Minibinder mutations against a Burkholderia ambifaria AraC family regulator

The binder covered a largely helical surface of an AraC family transcriptional regulator from Burkholderia ambifaria, where aromatic and aliphatic side chains lay alongside charged ones and a short loop. All structures and outcomes were computed, so the affinities describe predicted interface quality and were never tested experimentally.

Target sequence, possibly a single domain: MQRRLVCGPRHREPHSTWATEGATGHGWLSGAIDSRINPAMSAMHADPGRAWTVNDLAELSNLSRSAFADRFQRVVGQAPLSHLTTWRLDRAAELLRYSRAPVADIANRVGQPSEAAFSRAFRGRYEMSPMQWRRANTEQVRVMLGVGGADAR

Starting binder, 91 residues in three helices: SRRDREDRRLRGAFLSAVYDIRTRLRRIRKLRRAGGPGREARRRDERVRDEKALIRADLRRLKRLARRIRDPEVRREMRAAIRELERKLRR

Predicted structure:
């Protein structure tokens, strides 16, 4: 009887430095981190390019599809796949800043294979196109490094 | 209200960045355990440096999000989380 599971809920005093940040578990953030959605959130963030379905994420959380969707909405404030889309866009913005890969390749890497749909969603979130975003961030780096000084016209 | 919708959005963005930082810290720990000499160690060190830079960018974003939160209890919790994540990054 390995899981006299009713022996108490003390199995959380663990080695998780997040949980031991001194919160009692009543704060919003502590509850969100310790919720049953943690495995799904971690998976989406580690591998945003994978073709996640709500069923996949629910299985990781050991919840039915409907229970998972409801809990995720309550905790995160968004539907699971809406959150994934938002995260994919943020990941893409990072890749645009730190690489010269074509926009289509970046869109594909983050799980958005249609460049047209990607660009529309990106503009909705960042208020400029992916290429405009890259140019603005490339200019910022050049200015920081002093490359464009007296030589720029 | 519009204020409530904005606070919910800010909390979602904060939580998202926290999960990203946690994922990157796990990657750093895995890279450090791999070890190895020479050229492979240099490539690992570069990857660790890159992961840390991305964590620092997320920490700056977390600080901006916390300043915009109106609920003082949530803001206090966010600031505490940021301090804990900064401590983990220094290790």
């Amino acid at each position: 009887m390995q899981r006299r599971l009713v022996c108490g809920p003390r199995h959380r005093e663990p080695h998780s430095t997040w949980a031991t940040e001194g919160a009692t578990g009543h704060g919003w953030l502590s509850g969100a981190i310790d919720s049953r959605i943690n495995p799904a959130m971690s998976a989406m963030h580690a591998d945003p390019g994978r073709a996640w379905t709500v069923n996949d994420l629910a299985e990781l959380s050991n919840l039915s599809r409907s229970a998972f969707a409801d809990r995720f909405q309550r905790v995160v404030g968004q539907a699971p796949l809406s959150h994934l889309t938002t995260w994919r866009l943020d990941r893409a913005a990072e890749l645009l800043r730190y690489s010269r890969a074509p926009v289509a390749d970046i869109a594909n890497r983050v799980g958005q294979p249609s460049e047209a749909a990607f660009s529309r969603a990106f503009r909705g979130r960042y208020e400029m196109s992916p290429m405009q975003w890259r140019r603005a961030n490339t200019e910022q780096v050049r200015v920081m490094l002093g490359v464009g000084g007296a030589d720029a016209r | 209200s519009r204020r409530d919708r904005e606070d919910r959005r800010l909390r979602g963005a904060f939580l998202s960045a926290v999960y990203d930082i946690r994922t990157r810290l796990r990657r750093i720990r895995k890279l450090r355990r791999a070890g190895g000499p020479g050229r492979e160690a240099r490539r690992r060190d570069e990857r660790v440096r890159d992961e840390k830079a991305l964590i620092r960018a997320d920490l700056r974003r977390l600080k901006r999000l916390a300043r915009r939160i109106r609920d003082p209890e949530v803001r206090r919790e966010m600031r505490a989380a940021i301090r804990e994540l900064e401590r983990k990054l220094r290790r």

Initially, binder helix 1 ran across the target from W28 past M41 and H45 to W87 and E94. Helix 2 met target D90, E94 and Y98, and helix 3 lay against target W18 and the stretch from G27 to S30. Each design added mutations to the baseline, meaning the best binder so far, and was compared with it. Mutated positions always belong to the binder.

Design 1. With F to G at position 14 and L to K at position 15, predicted affinity fell steeply. These helix 1 residues had rested against the target, F14 on W28 and L29, and L15 on A32 and M41. The variant had no reliable binding pose. Glycine removes the ring and loosens helices, while lysine brings charge to a nonpolar patch, so either could have been responsible.

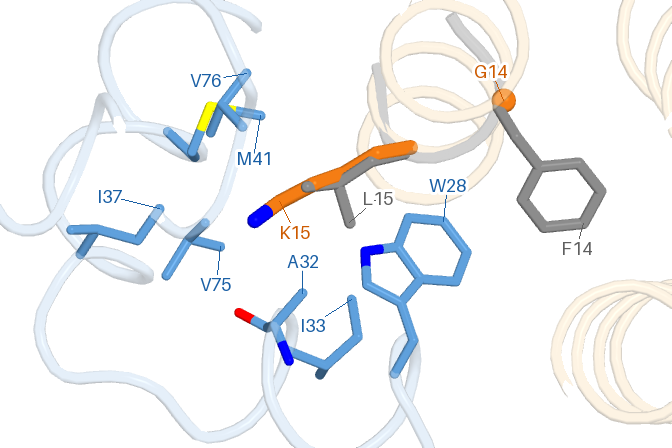
F to G at 14 and L to K at 15, overlaid on the earlier pose near target W28, A32 and M41, with old side chains gray, new ones orange and target residues blue. Throughout, dashed lines are the polar contacts of just the one model drawn; only those that persist from model to model count as bonds in the text.

Design 2. R to F at position 22, E to R at position 77 and L to T at position 85 brought a large fall in predicted affinity. In helix 3, E77 had hydrogen-bonded to the backbone of target W28, L29 and S30, and L85 had leaned on target W18. Binder R22 had only grazed the target. No dependable pose emerged. Arginine cannot accept hydrogen bonds from backbone amides as a carboxylate does, which made position 77 a plausible, though unisolated, cause.

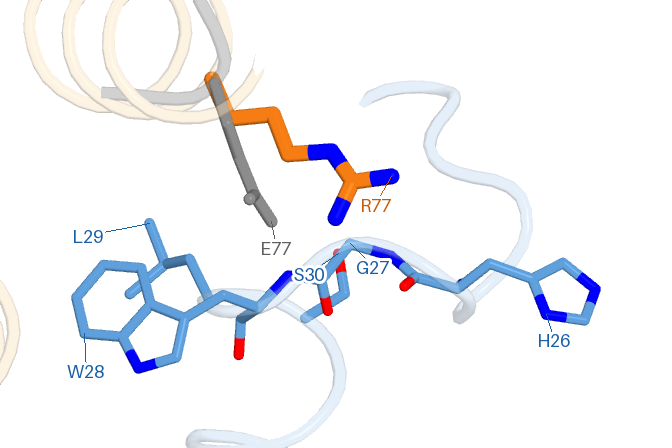
E to R at 77, overlaid on the earlier pose beside target H26 through S30.

Design 3. Predicted affinity rose sharply with S to Y at position 16 and D to K at position 20, both in helix 1. S16 had made a backbone hydrogen bond with target H45. In a shifted pose, Y16 lay against target H83, T86, W87 and D90 and hydrogen-bonded to D90, suggesting that tyrosine filled a site too large for serine. K20 stayed on target W87, which binder Y19 and T23 now reached too, although binder L15 left target M41. Both mutations entered the baseline.

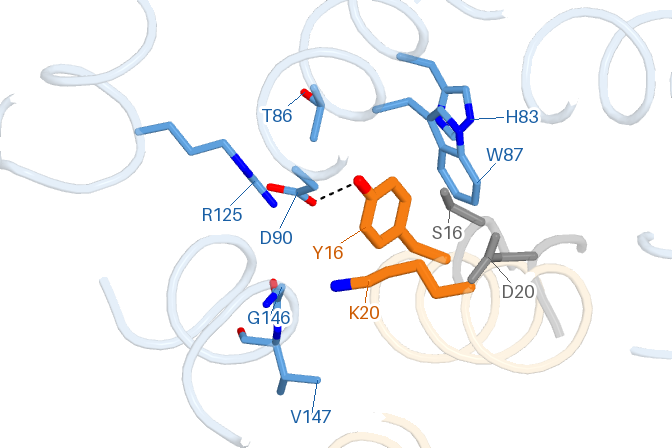
S to Y at 16 and D to K at 20, with target H83, T86, W87 and D90.

Design 4. Y to F at position 16, together with E to Y at position 84, lowered predicted affinity. The pose moved, and F16 kept the tyrosine's packing partners but had no hydroxyl to offer target D90. In helix 3, Y84 settled on target T17 and W18, where glutamate had made little contact. The missing hydrogen bond may have outweighed that new packing.

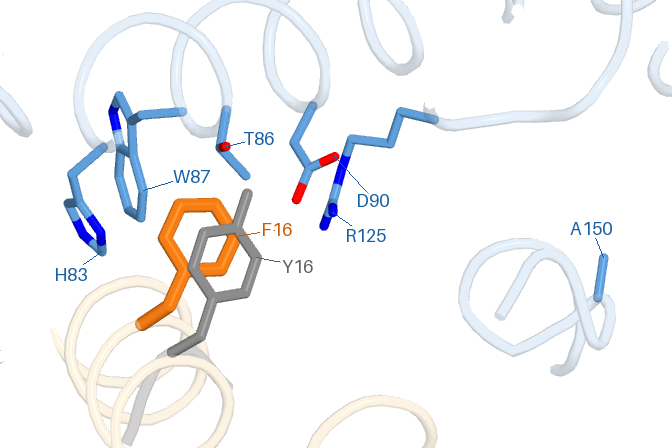
Y to F at 16, with target H83, T86, W87 and D90.

Design 5. After L to Q at position 54 and E to Y at position 77, predicted affinity fell heavily. L54 in helix 2 had sat against target Y98, and E77 had held the backbone of target W28 to S30. The complex could not be modelled with confidence. A bulky tyrosine probably could not replace the carboxylate, though the more polar residue at 54 may also have hurt.

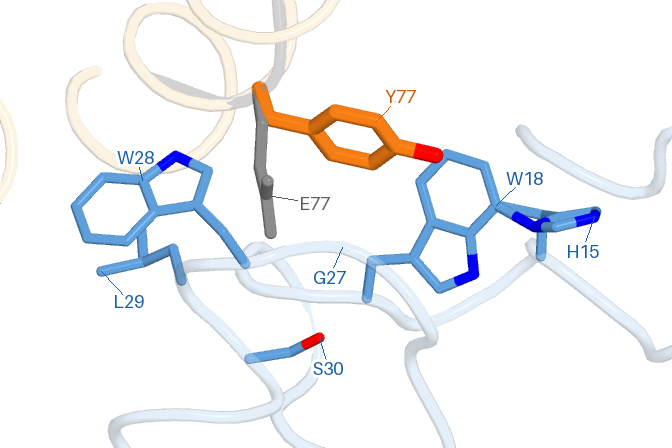
E to Y at 77, overlaid on the earlier pose near target G27 through S30.

Design 6. F to S at position 14 and M to Q at position 78 sent predicted affinity far below the baseline. F14 from helix 1 and M78 from helix 3 had both pressed on target W28, and no credible pose remained without them. Polar replacements likely dismantled the hydrophobic cradle around that tryptophan.

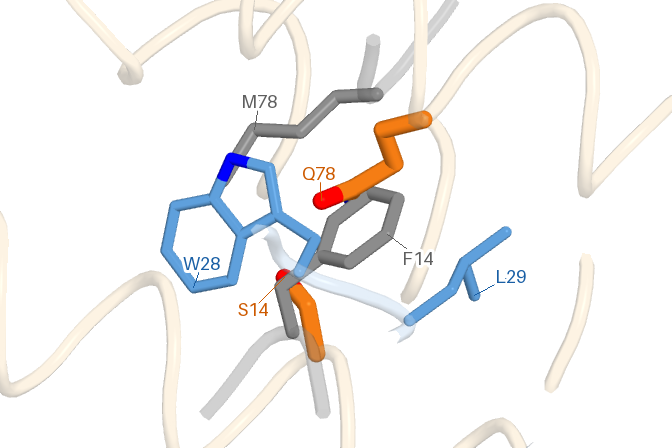
F to S at 14 and M to Q at 78, with target W28 and L29.

Design 7. Predicted affinity fell a long way with F to Y at position 14 and L to E at position 15. The old side chains had covered target W28, L29 and A32, and the variant found no trustworthy pose. Although tyrosine kept the ring, the pair added a hydroxyl and a charge to nonpolar surface, where shedding water would presumably be costly. Their separate effects were unknown.

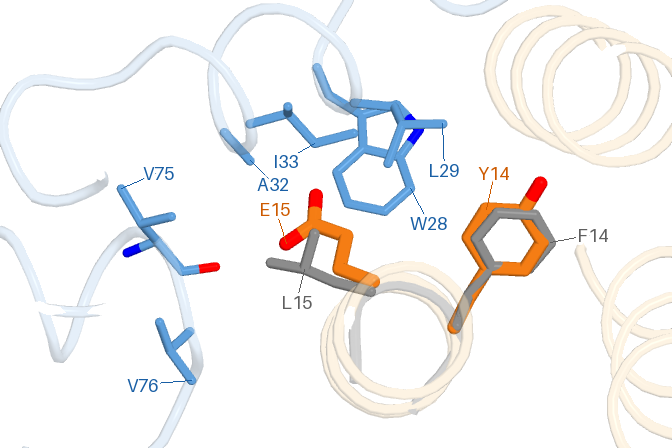
F to Y at 14 and L to E at 15, overlaid on the earlier pose near target W28, L29 and A32.

Design 8. For R to H at position 11 and A to L at position 13, the fall in predicted affinity was severe. R11 in helix 1 had lain on target W28, while A13 had no stable target contact. No reliable pose was obtained. Histidine may have covered the tryptophan less well than a long arginine, but the contacts did not account for so large a loss.

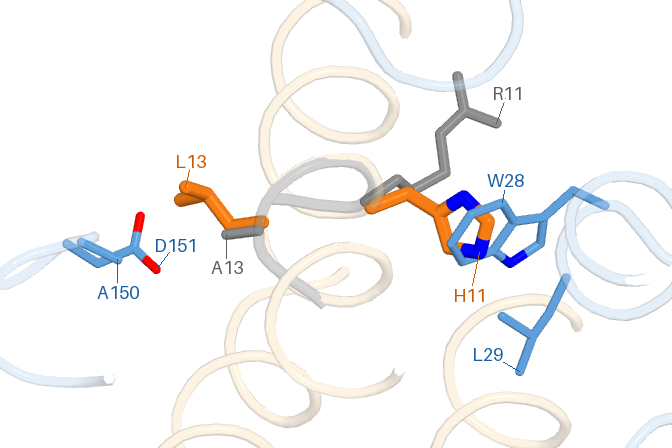
R to H at 11 and A to L at 13, overlaid on the earlier pose near target W28 and L29.

Design 9. Combining R to A at position 27 with E to D at position 77 reduced predicted affinity. Alanine gave up a salt bridge from helix 1 to target E94, while also removing a positive charge near target R91. D77 still bonded to the backbone of target W28 but lost L29, S30 and the glutamate's packing. The pose shifted, and binder F14 left target L29. Aspartate seemed too short for this site, though the lost salt bridge could also have contributed.

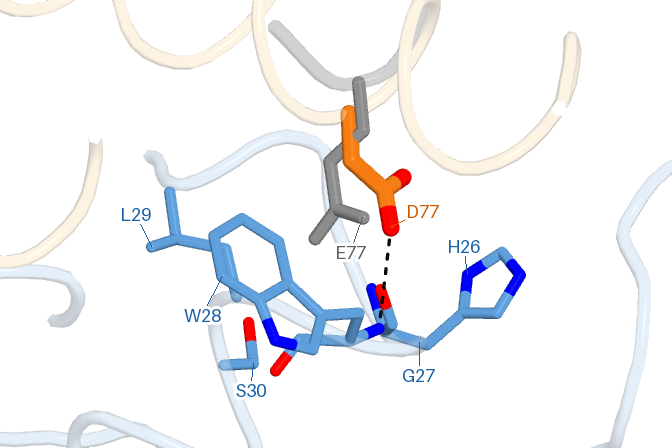
E to D at 77, with target H26 through S30.

Design 10. Y to F at position 16 was paired with D to N at position 58, and predicted affinity fell. F16 again kept its packing without the hydrogen bond to target D90, and binder T23 slipped off target W87 as the pose changed. Position 58 in helix 2 made no lasting target contact either way. Taken with design 4, this pointed to a useful role for the tyrosine hydroxyl.

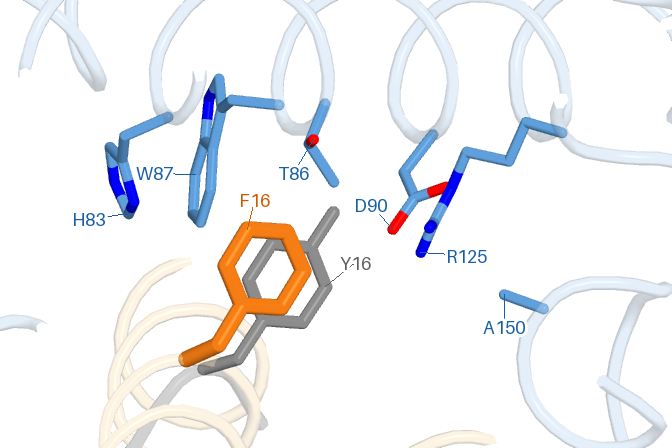
Y to F at 16, near target H83, W87 and D90.

Design 11. A large drop in predicted affinity followed V to A at position 18, Y to Q at position 19 and L to V at position 54. Y19 had spanned target M41, H45 and W87, L54 had rested on target Y98, and V18 had only brushed target I33. The variant lacked a dependable pose. Every replacement was smaller, so lost packing, perhaps chiefly from the tyrosine ring, was a likely cause.

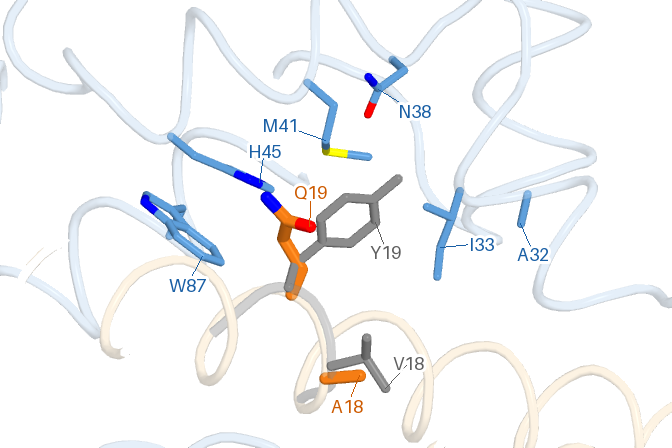
V to A at 18 and Y to Q at 19, overlaid on the earlier pose near target I33, M41, H45 and W87.

Design 12. With R to V at position 24 and A to Q at position 57, predicted affinity fell sharply. R24 in helix 1 had formed a salt bridge with target E94, whereas A57 in helix 2 had scarcely reached target V147. No convincing pose was found. Valine offers a carboxylate no polar partner, which may have contributed.

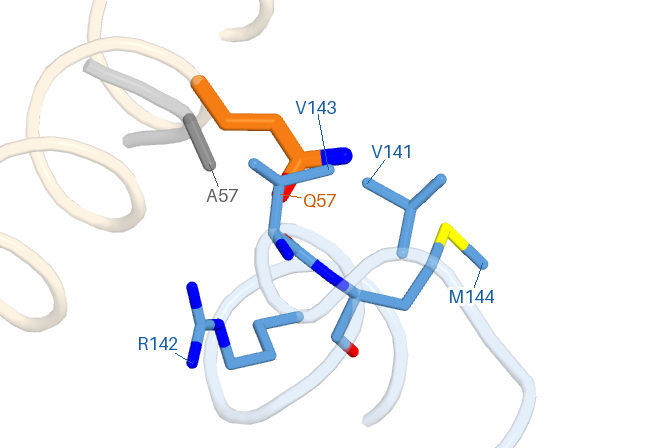
A to Q at 57, overlaid on the earlier pose near target V141 through M144.

Design 13. With R to H at position 24 and A to E at position 57, predicted affinity rose steeply. H24 held target E94 through a hydrogen bond in place of the salt bridge, and E57 formed a new salt bridge with target R97. The pose shifted, bringing binder R27 against target R91 and binder L54 against target E94. Unlike the pair in design 12, this one kept a polar partner for E94 and complemented the charge of R97, which could explain the contrast. It became the baseline.

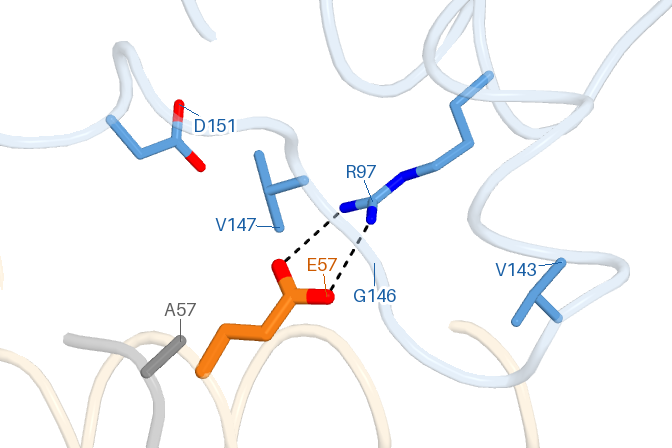
A to E at 57, with target R97, V143 and V147.

Design 14. G to S at position 12, T to Y at position 23 and A to E at position 53 raised predicted affinity. S12 added a hydrogen bond to the backbone of target V76, and Y23 extended the threonine's contact with target W87 to include R91. E53 only skimmed target R97. Binder L15 gained target V75, binder Y19 left target W87, and binder K20 switched its salt bridge from target E94 to D90. A closer fit along helix 1 probably helped, and all three mutations were carried forward.

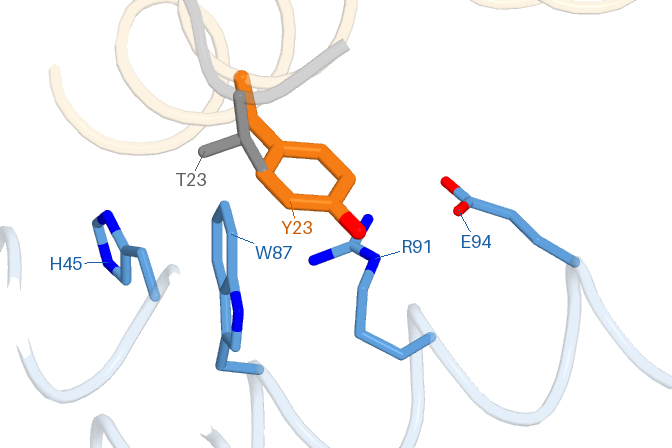
T to Y at 23, with target H45, W87, R91 and E94.

Design 15. Predicted affinity fell with R to Q at position 11, R to E at position 47 and E to R at position 51. Q11 remained on target W28. In helix 2, at positions previously without steady contact, E47 grazed target Y98 and R51 made a salt bridge with target E94. Binder D50 also paired with target R97, and binder Y19 regained target W87. However, binder Y16, K20 and L54 lost packing on target D90, W87 and E94, respectively, which the added contacts apparently did not offset.

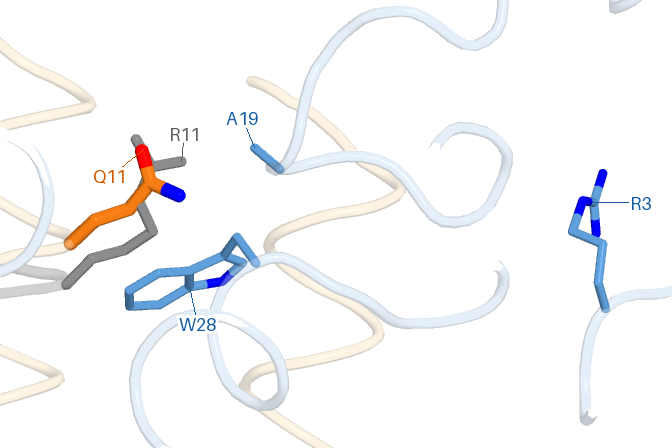
R to Q at 11, with target R3, A19 and W28.

Design 16. D to N at position 7, R to L at position 11 and E to T at position 73 also left predicted affinity below the baseline. L11 packed on target W28 as arginine had, and positions 7 and 73 had no consistent target contact before or after. The contacts did not explain the fall. Arginine's positive charge may suit the tryptophan ring, but no design changed position 11 alone.

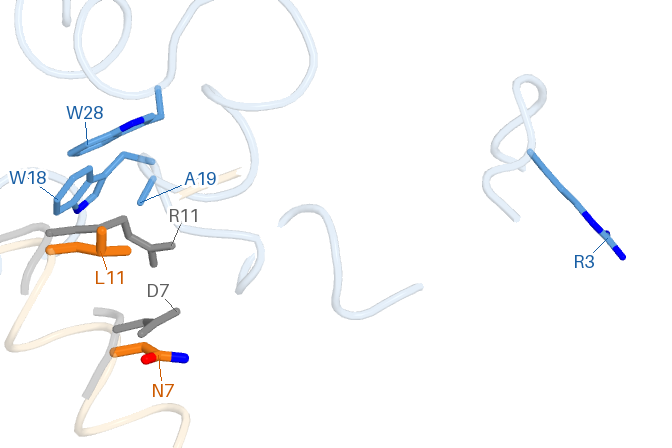
R to L at 11 and D to N at 7, with target R3, W18, A19 and W28.

Design 14 was the best overall, with a confidently modelled interface and predicted affinity far above the starting binder's. It retained S12, Y16, K20, Y23, H24, E53 and E57.

Final binder: SRRDREDRRLRSAFLYAVYKIRYHLRRIRKLRRAGGPGREARRRDERVRDEKELIREDLRRLKRLARRIRDPEVRREMRAAIRELERKLRR

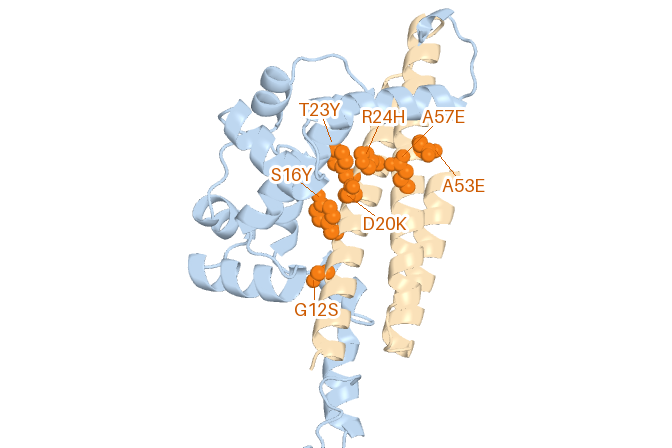
The whole final complex, with the target pale blue, the binder pale orange and side chains that differ from the start as orange spheres.

Because mutations came in groups, the preferences at single positions were inferences. Around target W28, L29 and A32, the predictions favored hydrophobic binder residues F14, L15 and M78, with R11 alongside and a full-length glutamate at 77 reaching the target backbone. Further along helix 1, they favored tyrosines: Y16 to pack near target W87 and hydrogen-bond to D90, Y19 to cover target M41 and H45, and Y23 to span target W87 and R91. Binder S12 supplied a small polar partner for the backbone of target V76.

On the charged side, the predictions favored K20 opposite target D90, a hydrogen-bonding residue such as H24 opposite target E94, and E57 opposite target R97, with binder L54 against target Y98. They disfavored designs that put polar or charged residues at 14, 15 or 78, replaced R11 or E77, removed the hydroxyl at 16 or the ring at 19, or traded existing packing for extra salt bridges.